# Interface edits in a minibinder against a SulP family sulfate permease

The target was a sulfate permease of the SulP family from Pseudomonadota.

Target sequence: MISESAVAGFRKGGLSAERSEALALPHWNDEDWTQLFRFTTTRKIAAGDALIRRGEPDRTLYFVLQGGLEVITHSEDGLTMGRAALVGPGSALGELAFFDGGPRSASAWAVDDCQVAAMTPDLYSAFEHSAPSLARELLFALGRILAIRLRKSNKKFGV

Starting binder sequence: MRRSVLRRGGVRVPAGSIRRIRVPEDGSTLIFLYLPDGESLYVRITRPPDARTERRLDRLLRRLLRLARHGIPRRELARFRREARRIFRRR

Predicted complex (target, then binder):
């Protein structure tokens, strides 16, 4: 389903964005990444469209293969101004709802034509049964992303 | 000095550029501003402006965009917030 060049692009994006929110699994070889992406479906998102809409009950985890998405939270009234988070290849989106099952806490909008790999909870379960050690390592790496994003959220509130 | 907002991949967003997205479901507008240091700011308008309000906001955003090419002084960002609040509070 996913091409070898898209997997390579994902890995290269993660390596070059080192101190960022990249999905860091530096000891995974090509076969390990191929196993992960076997349990995903590819989706294309046109520039200007939303991948994730705040408040929706979707638990899908996304890996960004190509393009960039802006992640925002917004208030209900008037004008809001804040800091956006640009997420590009080598990172993941939607980890909070994937973990806690809650509604989407933020929206993600494509700023260019994007391609993502989508992993539903059912696909994650199939991945876990197929490669339990890789699944454990993936969860830890997602936890790292969540921790980094939480610390950036605290800075956005003036701390 | 050119700093891309994206580290790599297929998307490069030059400093000082704008992206505008209209959300049809609730009529809101999202505007993204890309700064020279790689940071992104957004402005979300939750109510549709009238044409006069939209023109006032456009002028304000163009001034902010011009400043963003070289970095936005903290004083100018505070001024933008105050002026934008006046535009929407007068409604």
């Amino acid at each position: 389903m996913i091409s070898e060049s898209a997997v390579a692009g994902f890995r290269k994006g993660g390596l070059s964005a080192e101190r960022s929110e990249a999905l860091a699994l530096p000891h995974w070889n090509d076969e390990d990444w191929t196993q992960l992406f076997r349990f995903t479906t590819t989706r294309k998102i046109a520039a200007g469209d939303a991948l994730i809409r705040r408040g929706e009950p979707d638990r899908t985890l996304y890996f960004v293969l190509q393009g960039g998405l802006e992640v925002i939270t917004h208030s209900e009234d008037g004008l809001t101004m804040g800091r956006a988070a640009l997420v590009g290849p080598g990172s993941a989106l939607g980890e909070l709802a994937f973990f806690d099952g809650g509604p989407r806490s933020a929206s993600a909008w494509a700023v260019d034509d994007c391609q993502v790999a989508a992993m539903t909870p059912d696909l994650y379960s199939a991945f876990e049964h197929s490669a339990p050690s890789l699944a454990r390592e993936l969860l830890f790496a997602l936890g790292r992303i969540l921790a980094i994003r939480l610390r950036k959220s605290n800075k956005k509130f003036g701390v | 000095m050119r700093r891309s907002v994206l580290r790599r991949g297929g998307v490069r967003v030059p400093a000082g550029s704008i992206r505008r997205i209209r959300v049809p479901e609730d009529g809101s507008t999202l505007i993204f501003l890309y700064l020279p240091d790689g940071e992104s700011l957004y402005v979300r308008i939750t109510r549709p402006p009238d044409a006069r309000t939209e023109r006032r906001l456009d002028r304000l955003l163009r001034r902010l965009l011009r400043l963003a090419r070289h970095g936005i002084p903290r004083r100018e960002l505070a001024r933008f917030r105050r002026e934008a609040r006046r535009i929407f509070r007068r409604r």

Binding was never measured, and every structure and outcome described here is a computed prediction.

## The binder's sheet and the target strand beside it

The first candidate was R7V/F32R/R44V. In the starting binder, Arg7 had no stable target contact, Phe32 rested on target Glu70, Ile72 and Ala84, and Arg44 hydrogen-bonded to target His74 and paired with the Thr80 backbone. The combination was computed to be unfavorable, and the starting design remained the template for further edits. No reliable complex was predicted. A charge placed against target Ile72 may have contributed, but the edits were not separated.

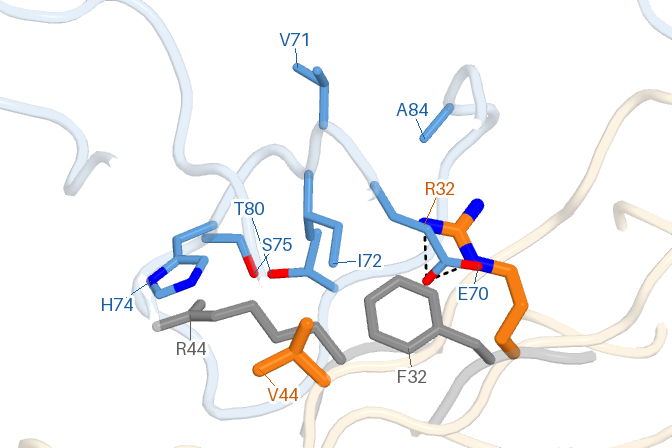
Edits R44V and F32R are shown near target Glu70, Ile72, His74 and Thr80, with old side chains in gray, new ones in orange and target residues in blue. Throughout, dashed lines are the polar contacts of just the one model drawn; the text counts only contacts that most of the models share.

V23A shortened a binder side chain that lay against target Trp109. Affinity was expected to stay about the same, and the template was kept. Ala23 still touched the indole, suggesting that valine's extra methyl groups added little.

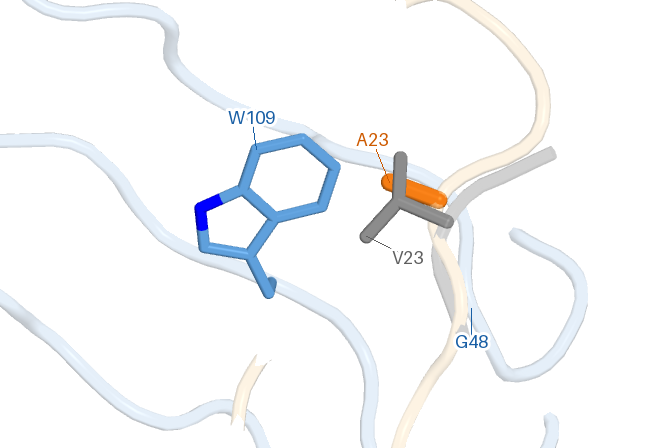
V23A is shown with target Gly48 and Trp109, the old binder superimposed on the new pose.

Next came V5W/I21E/Y42H. Binder Val5 had no regular partner, whereas Ile21 touched target Gly48 and Trp109. Binder Tyr42 lay among target Ile72, Thr80, Gly82, Arg83 and Ala84 and hydrogen-bonded to the Thr73 backbone. The candidate was expected to reduce affinity and was dropped. Its position on the target was uncertain, perhaps because two hydrophobic contacts had been given more polar side chains at once.

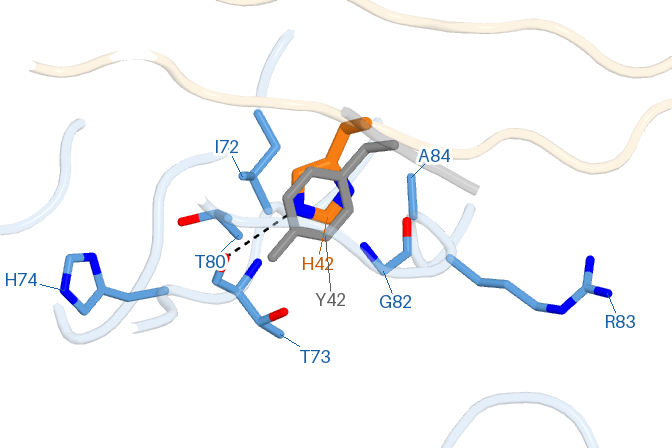
Y42H is shown among target Ile72, Thr73, Thr80 and Gly82 to Ala84.

R44Y replaced the binder arginine that met target His74 and Thr80. This edit was computed to be strongly favorable, and the candidate became the template. Tyr44 kept the backbone pairing with Thr80 and lay against target Ile72 and His74. The binder also shifted, bringing its Val11 onto target Val111 and its Arg12 onto target Asp112, while its Tyr34 lost a hydrogen bond to target Glu70. An aromatic ring probably suited the His74 surface better than a flexible cation, although the new contacts elsewhere may have mattered as much.

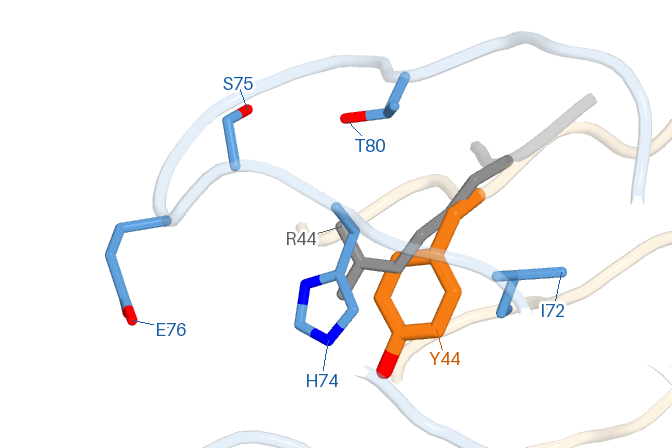
R44Y is shown beside target Ile72, His74 and Thr80.

R20Y/Y42F changed binder Arg20, which made no lasting contact, and removed the Tyr42 hydroxyl near the backbone of target Thr73. Expected to enhance affinity, both edits were carried forward. Phe42 lost that hydrogen bond but kept most of its packing and its backbone pairing with target Gly82, while Tyr20 found no partner. The site seemed to need the ring more than the hydroxyl, though the gain could not be assigned to either edit.

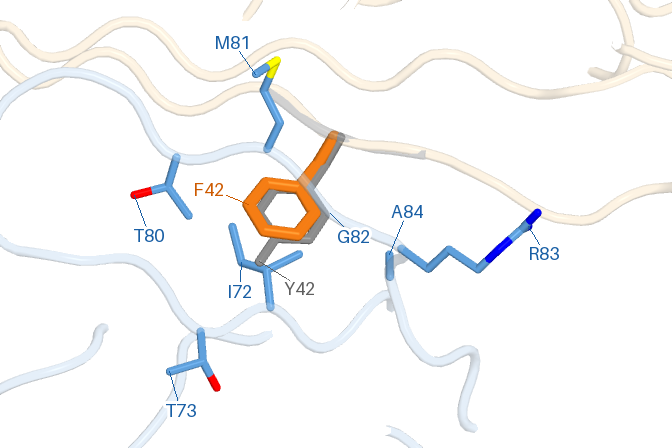
Y42F is shown with target Ile72, Thr73 and Thr80 to Ala84.

## Around target Arg53, Met81 and Arg83

V23Q/R74D/R81Q involved binder Val23, on target Trp109, binder Arg74, without a stable contact, and binder Arg81, on target Met81. The set was computed to be favorable and formed the next template. Gln23 stayed on Trp109 and hydrogen-bonded to target Arg53, which lost its salt bridge to binder Glu25. Asp74 formed a salt bridge with target Arg83, and Gln81 added a hydrogen bond to the Met81 backbone. Any of these polar pairings could have helped, as could the removal of positive charge near Arg83.

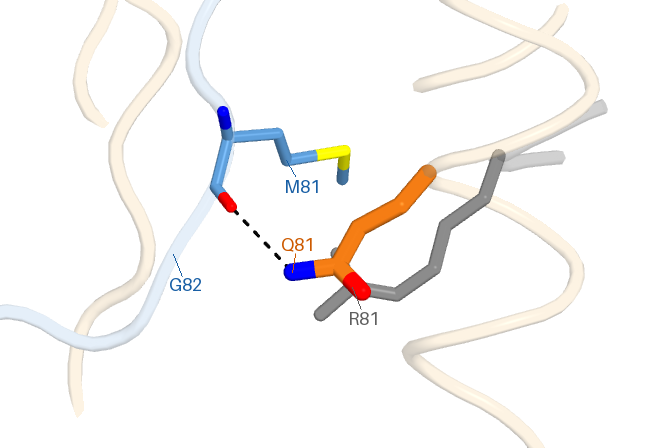
R81Q is shown next to target Met81 and Gly82.

Q23Y then replaced the glutamine spanning target Arg53 and Trp109. It was expected to reduce affinity, so Gln23 stayed. Tyr23 touched both residues and hydrogen-bonded to Trp109, but no longer to Arg53, which paired with binder Glu25 again. The slimmer amide may have fitted this polar edge better than a bulky ring.

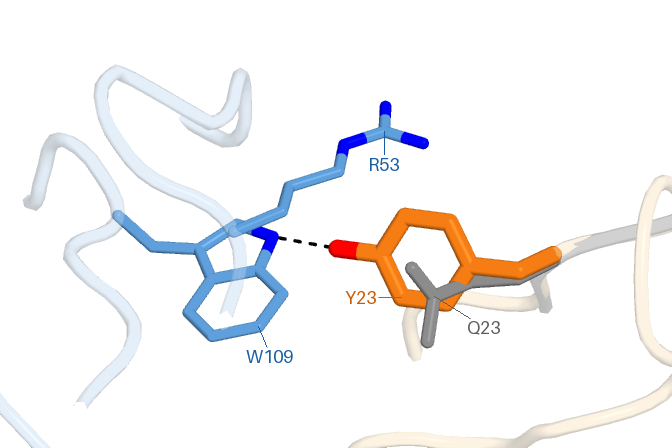
Q23Y is shown with target Arg53 and Trp109.

## The paired strands and neighboring loops

Binder Val43, which contacted target Leu79 and Met81, was changed by V43T. The computed effect was unfavorable, and the template stood. Thr43 kept both contacts and hydrogen-bonded to the backbone of target Leu79 and Thr80, but binder Tyr44 lost its backbone pairing with Thr80. The hydroxyl may therefore have competed with the bonds joining the two strands.

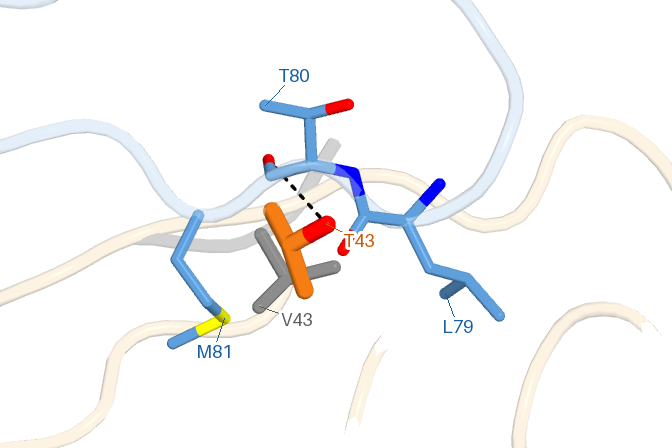
V43T is shown against target Leu79, Thr80 and Met81.

S40K/Y44M altered two positions on the same binder strand. Ser40 had hydrogen-bonded to target Glu70 and paired with the Ala84 backbone, while Tyr44 had rested on target His74. The pair was expected to reduce affinity sharply and was discarded. Both positions kept their backbone bonds, and Met44 reached target His74 and Trp109. However, Lys40 made no salt bridge with Glu70, and binder Arg12 left target Asp112. Losing either the short hydrogen-bond donor or the ring could have been responsible.

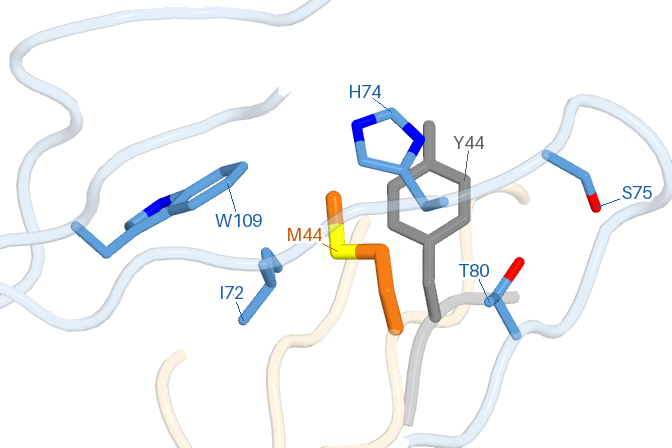
Y44M is shown near target Ile72, His74, Thr80 and Trp109.

In L41W/R85I, the binder residues replaced were Leu41, against target Arg83, and Arg85, which only grazed target Leu79. This candidate was computed to be unfavorable and was not retained. Trp41 spread over target Met81, Gly82 and Arg83, while Ile85 remained marginal. Binder Ile72 and Leu77 both lost hold of Arg83, so the large indole may have gained contact at its neighbors' expense.

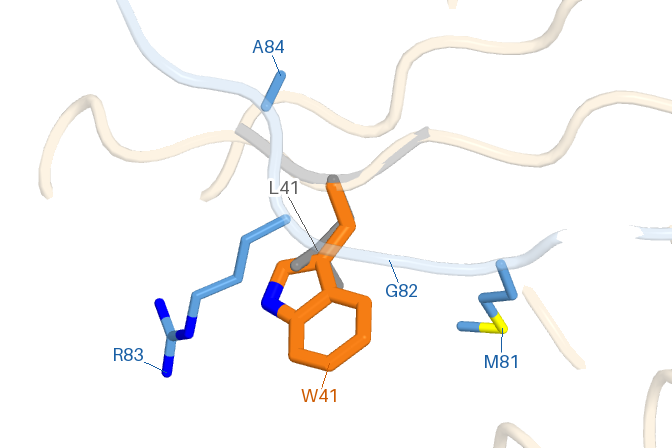
L41W is shown along target Met81 to Ala84.

G9W/I72V changed two binder loop residues that made backbone hydrogen bonds, Gly9 with target Leu15 and Ile72 with target Arg83. A large reduction in affinity was expected, leaving the template unchanged. Val72 kept its bond, but Trp9 lay instead on target Leu86, Gly88 and Pro89. Binder Val11 lost target Gly68 and Leu86, and binder Arg12 lost its bond to target Asp112. Tryptophan plausibly displaced this segment, although it was not tested alone.

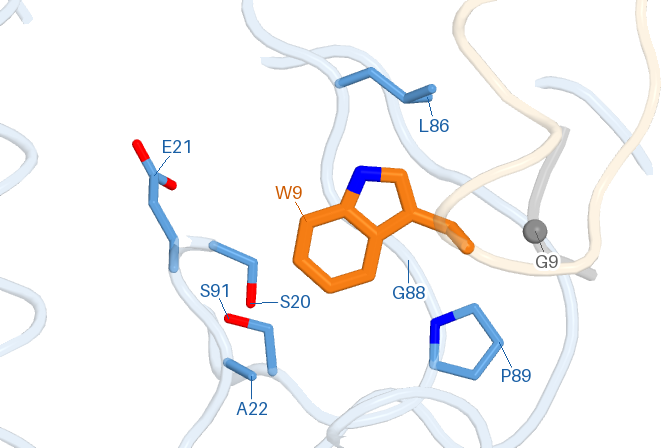
G9W is shown with target Ser20 to Ala22, Leu86, Gly88 and Pro89.

F42L/I72R/P73N exchanged the binder ring seated between target Ile72 and the Thr80 to Ala84 stretch. It also replaced binder Ile72, bonded to target Arg83, and binder Pro73, which brushed the same arginine. Together the edits were computed to be highly unfavorable and were rejected. The prediction gave no dependable binding mode, so contacts could not explain the result. Poorer filling by leucine and repulsion between the arginines were both possible.

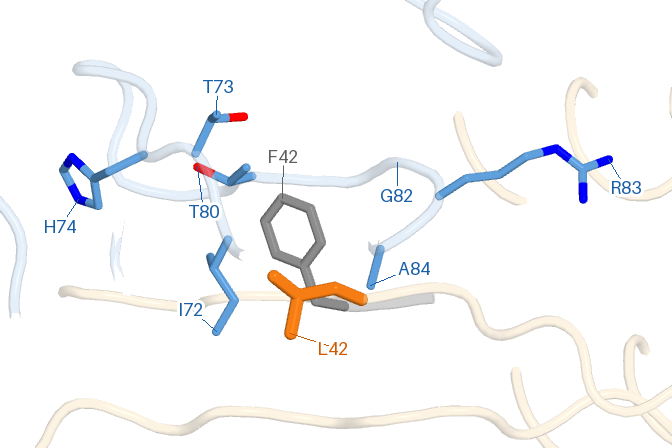
F42L is shown among target Ile72, Thr80, Gly82 and Ala84.

S40E put a carboxylate in place of the binder hydroxyl bonded to target Glu70. The edit was expected to reduce affinity greatly, and serine was kept. Glu40 preserved the backbone pairing with target Ala84 but pressed its negative charge close to Glu70, and binder Val11 and Arg12 again lost contacts. Exchanging a hydrogen bond for repulsion was the likely cause. Since lysine had not engaged Glu70 either, side-chain length probably mattered as well.

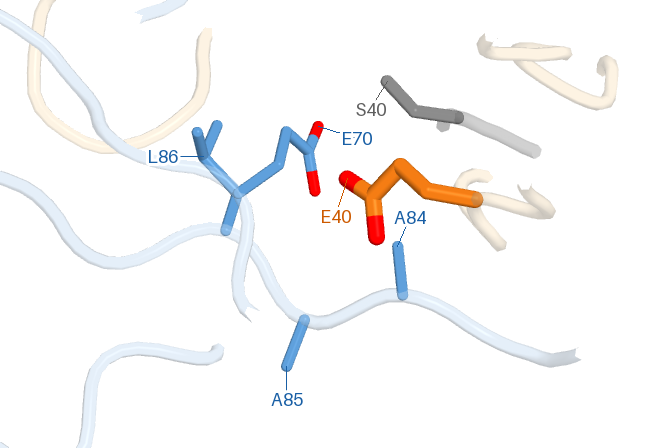
S40E is shown beside target Glu70 and Ala84 to Leu86.

## The binder's helices and the face of its sheet

D74I removed the helical aspartate that formed a salt bridge with target Arg83. It was computed to be unfavorable and was not adopted. Ile74 had no consistent target contact, binder Ile72 lost its bond to Arg83, and binder Ile45 and Leu57 parted from target Leu79. This single edit suggested that the charge pair helped to seat the binder.

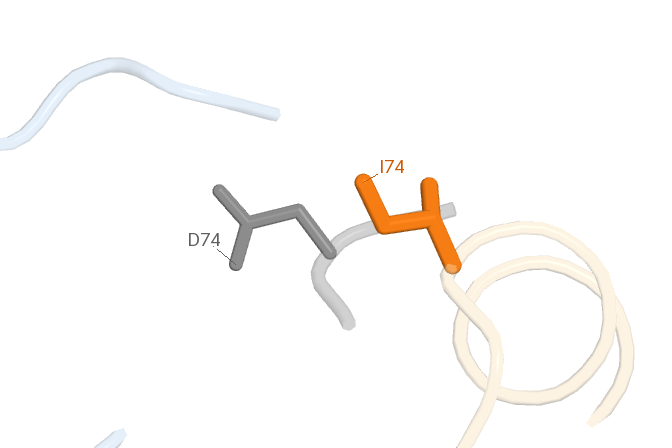
D74I is shown with the old binder superimposed on the new pose and no target residue near enough to draw.

V11A/R19Y/Q23Y spanned two binder strands. Val11 had nestled among target Gly67, Gly68, Leu86 and Val111. Arg19 had touched target Gly48 and bonded to the backbone of Ala110 and Val111, and Gln23 had linked target Arg53 and Trp109. These edits were expected to reduce affinity substantially, and none was kept. The binder moved, Ala11 and Tyr19 had no stable partners, and Tyr23 bonded to target Gly48 and Trp109. The decline exceeded that of Q23Y alone, implying a further cost from position 11, position 19 or both.

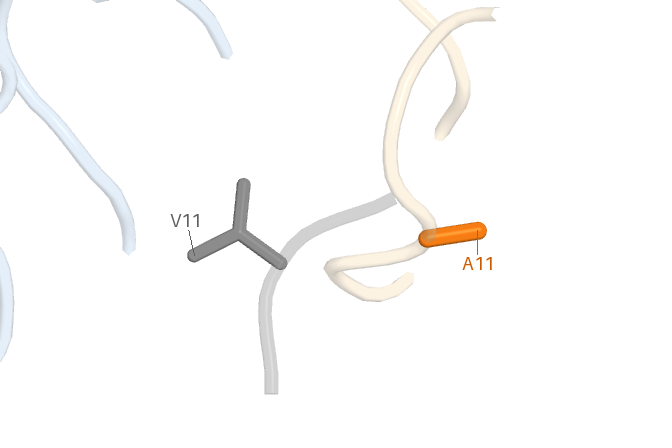
V11A is shown with the old binder overlaid on the new pose, without any target residue in drawing range.

F42K substituted lysine for the binder ring lying on target Ile72, Thr80 and Gly82 to Ala84. The change was computed to be very unfavorable, and Phe42 remained. In a shifted complex, Lys42 formed a salt bridge with target Glu70 and bonded to the Val71 backbone, but it left target Ile72, Thr80 and Arg83. The new polar bonds apparently could not make up for the lost aromatic packing.

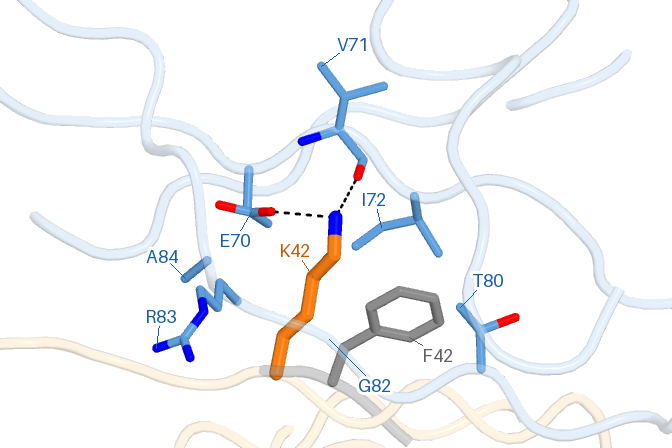
F42K is shown with target Glu70 to Ile72, Thr80 and Gly82 to Ala84.

R47Q/L57V/F80H edited binder Leu57, which lay on target Leu79, along with Arg47 and Phe80, which only skimmed target Gly78 and Met81, respectively. Reduced affinity was expected, so the template was retained. Gln47 made no stable contact, Val57 still reached Leu79, and His80 settled against Met81 as binder Val43 lost it. A polar ring may have been a poor partner for methionine, but the contacts singled out no cause.

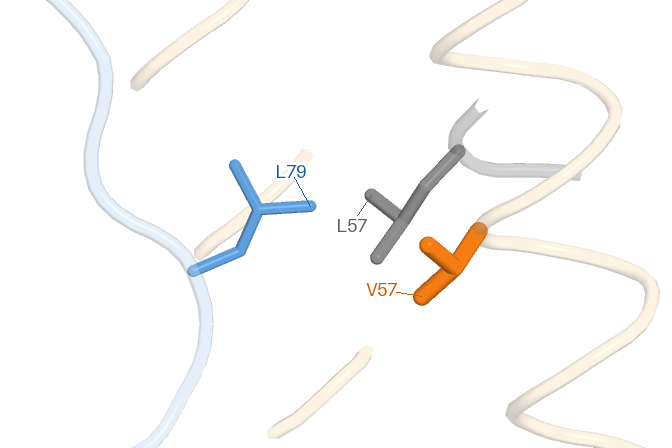
L57V is shown beside target Leu79, the old binder superimposed on the new pose.

L61G removed a helical binder side chain that had only glancing contact with target Met81. The edit was computed to be unfavorable and was set aside. Gly61 had no target partner, and binder Val43, Ile45 and Leu57 all lost contact with target Leu79. Glycine tends to destabilize helices and leave cavities, so Leu61 probably supported this cluster from within the binder.

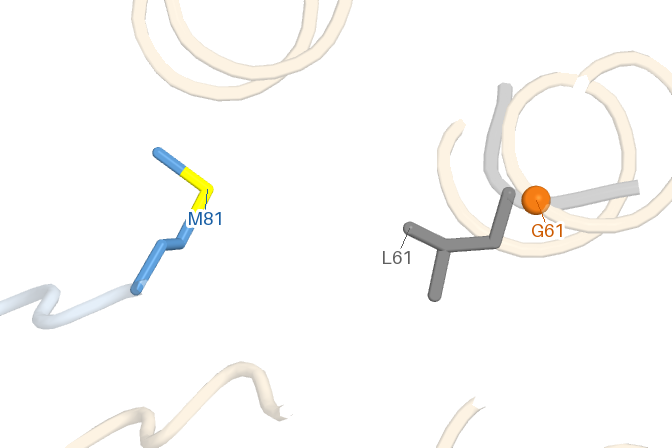
L61G is shown near target Met81.

## The interface as a whole

The best design overall was the template carrying R20Y/V23Q/Y42F/R44Y/R74D/R81Q. Its interface was predicted with confidence, and its edits were together expected to enhance affinity greatly over the start.

Final binder sequence: MRRSVLRRGGVRVPAGSIRYIRQPEDGSTLIFLYLPDGESLFVYITRPPDARTERRLDRLLRRLLRLARHGIPDRELARFQREARRIFRRR

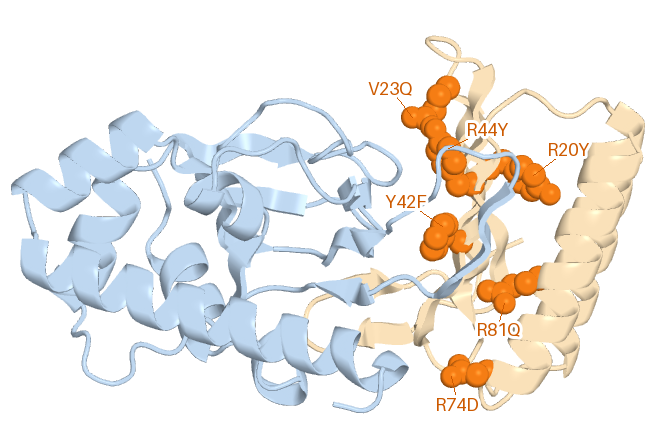
The final complex is shown with the target in pale blue, the binder in pale orange and the side chains that differ from the start as orange spheres.

The predictions favored a binder strand whose positions 40, 42, 44 and 46 paired with the backbone of target Ala84, Gly82, Thr80 and Gly78. Along it, they favored a small hydrogen-bond donor at 40 for target Glu70, phenylalanine at 42 against target Ile72, and tyrosine at 44 against target His74, the only edit shown to help by itself. On the opposite face, nonpolar binder Val43, Ile45 and Leu57 gathered around target Leu79, apparently supported by binder Leu61.

Around this center, the preferred design offered an acid at 74 to target Arg83 and glutamines at 23 and 81 to target Arg53 and Met81. It also kept binder Gly9, Val11, Arg19, Ile21 and Phe32, although the evidence for these came only from combined edits. The predictions argued against long charged side chains at 40, lysine at 42, a hydroxyl at 43, tyrosine at 23 and glycine at 61, and less directly against tryptophan at 9 or 41. New contacts were generally not favored when they came at the cost of the strand pairing or the packing around it.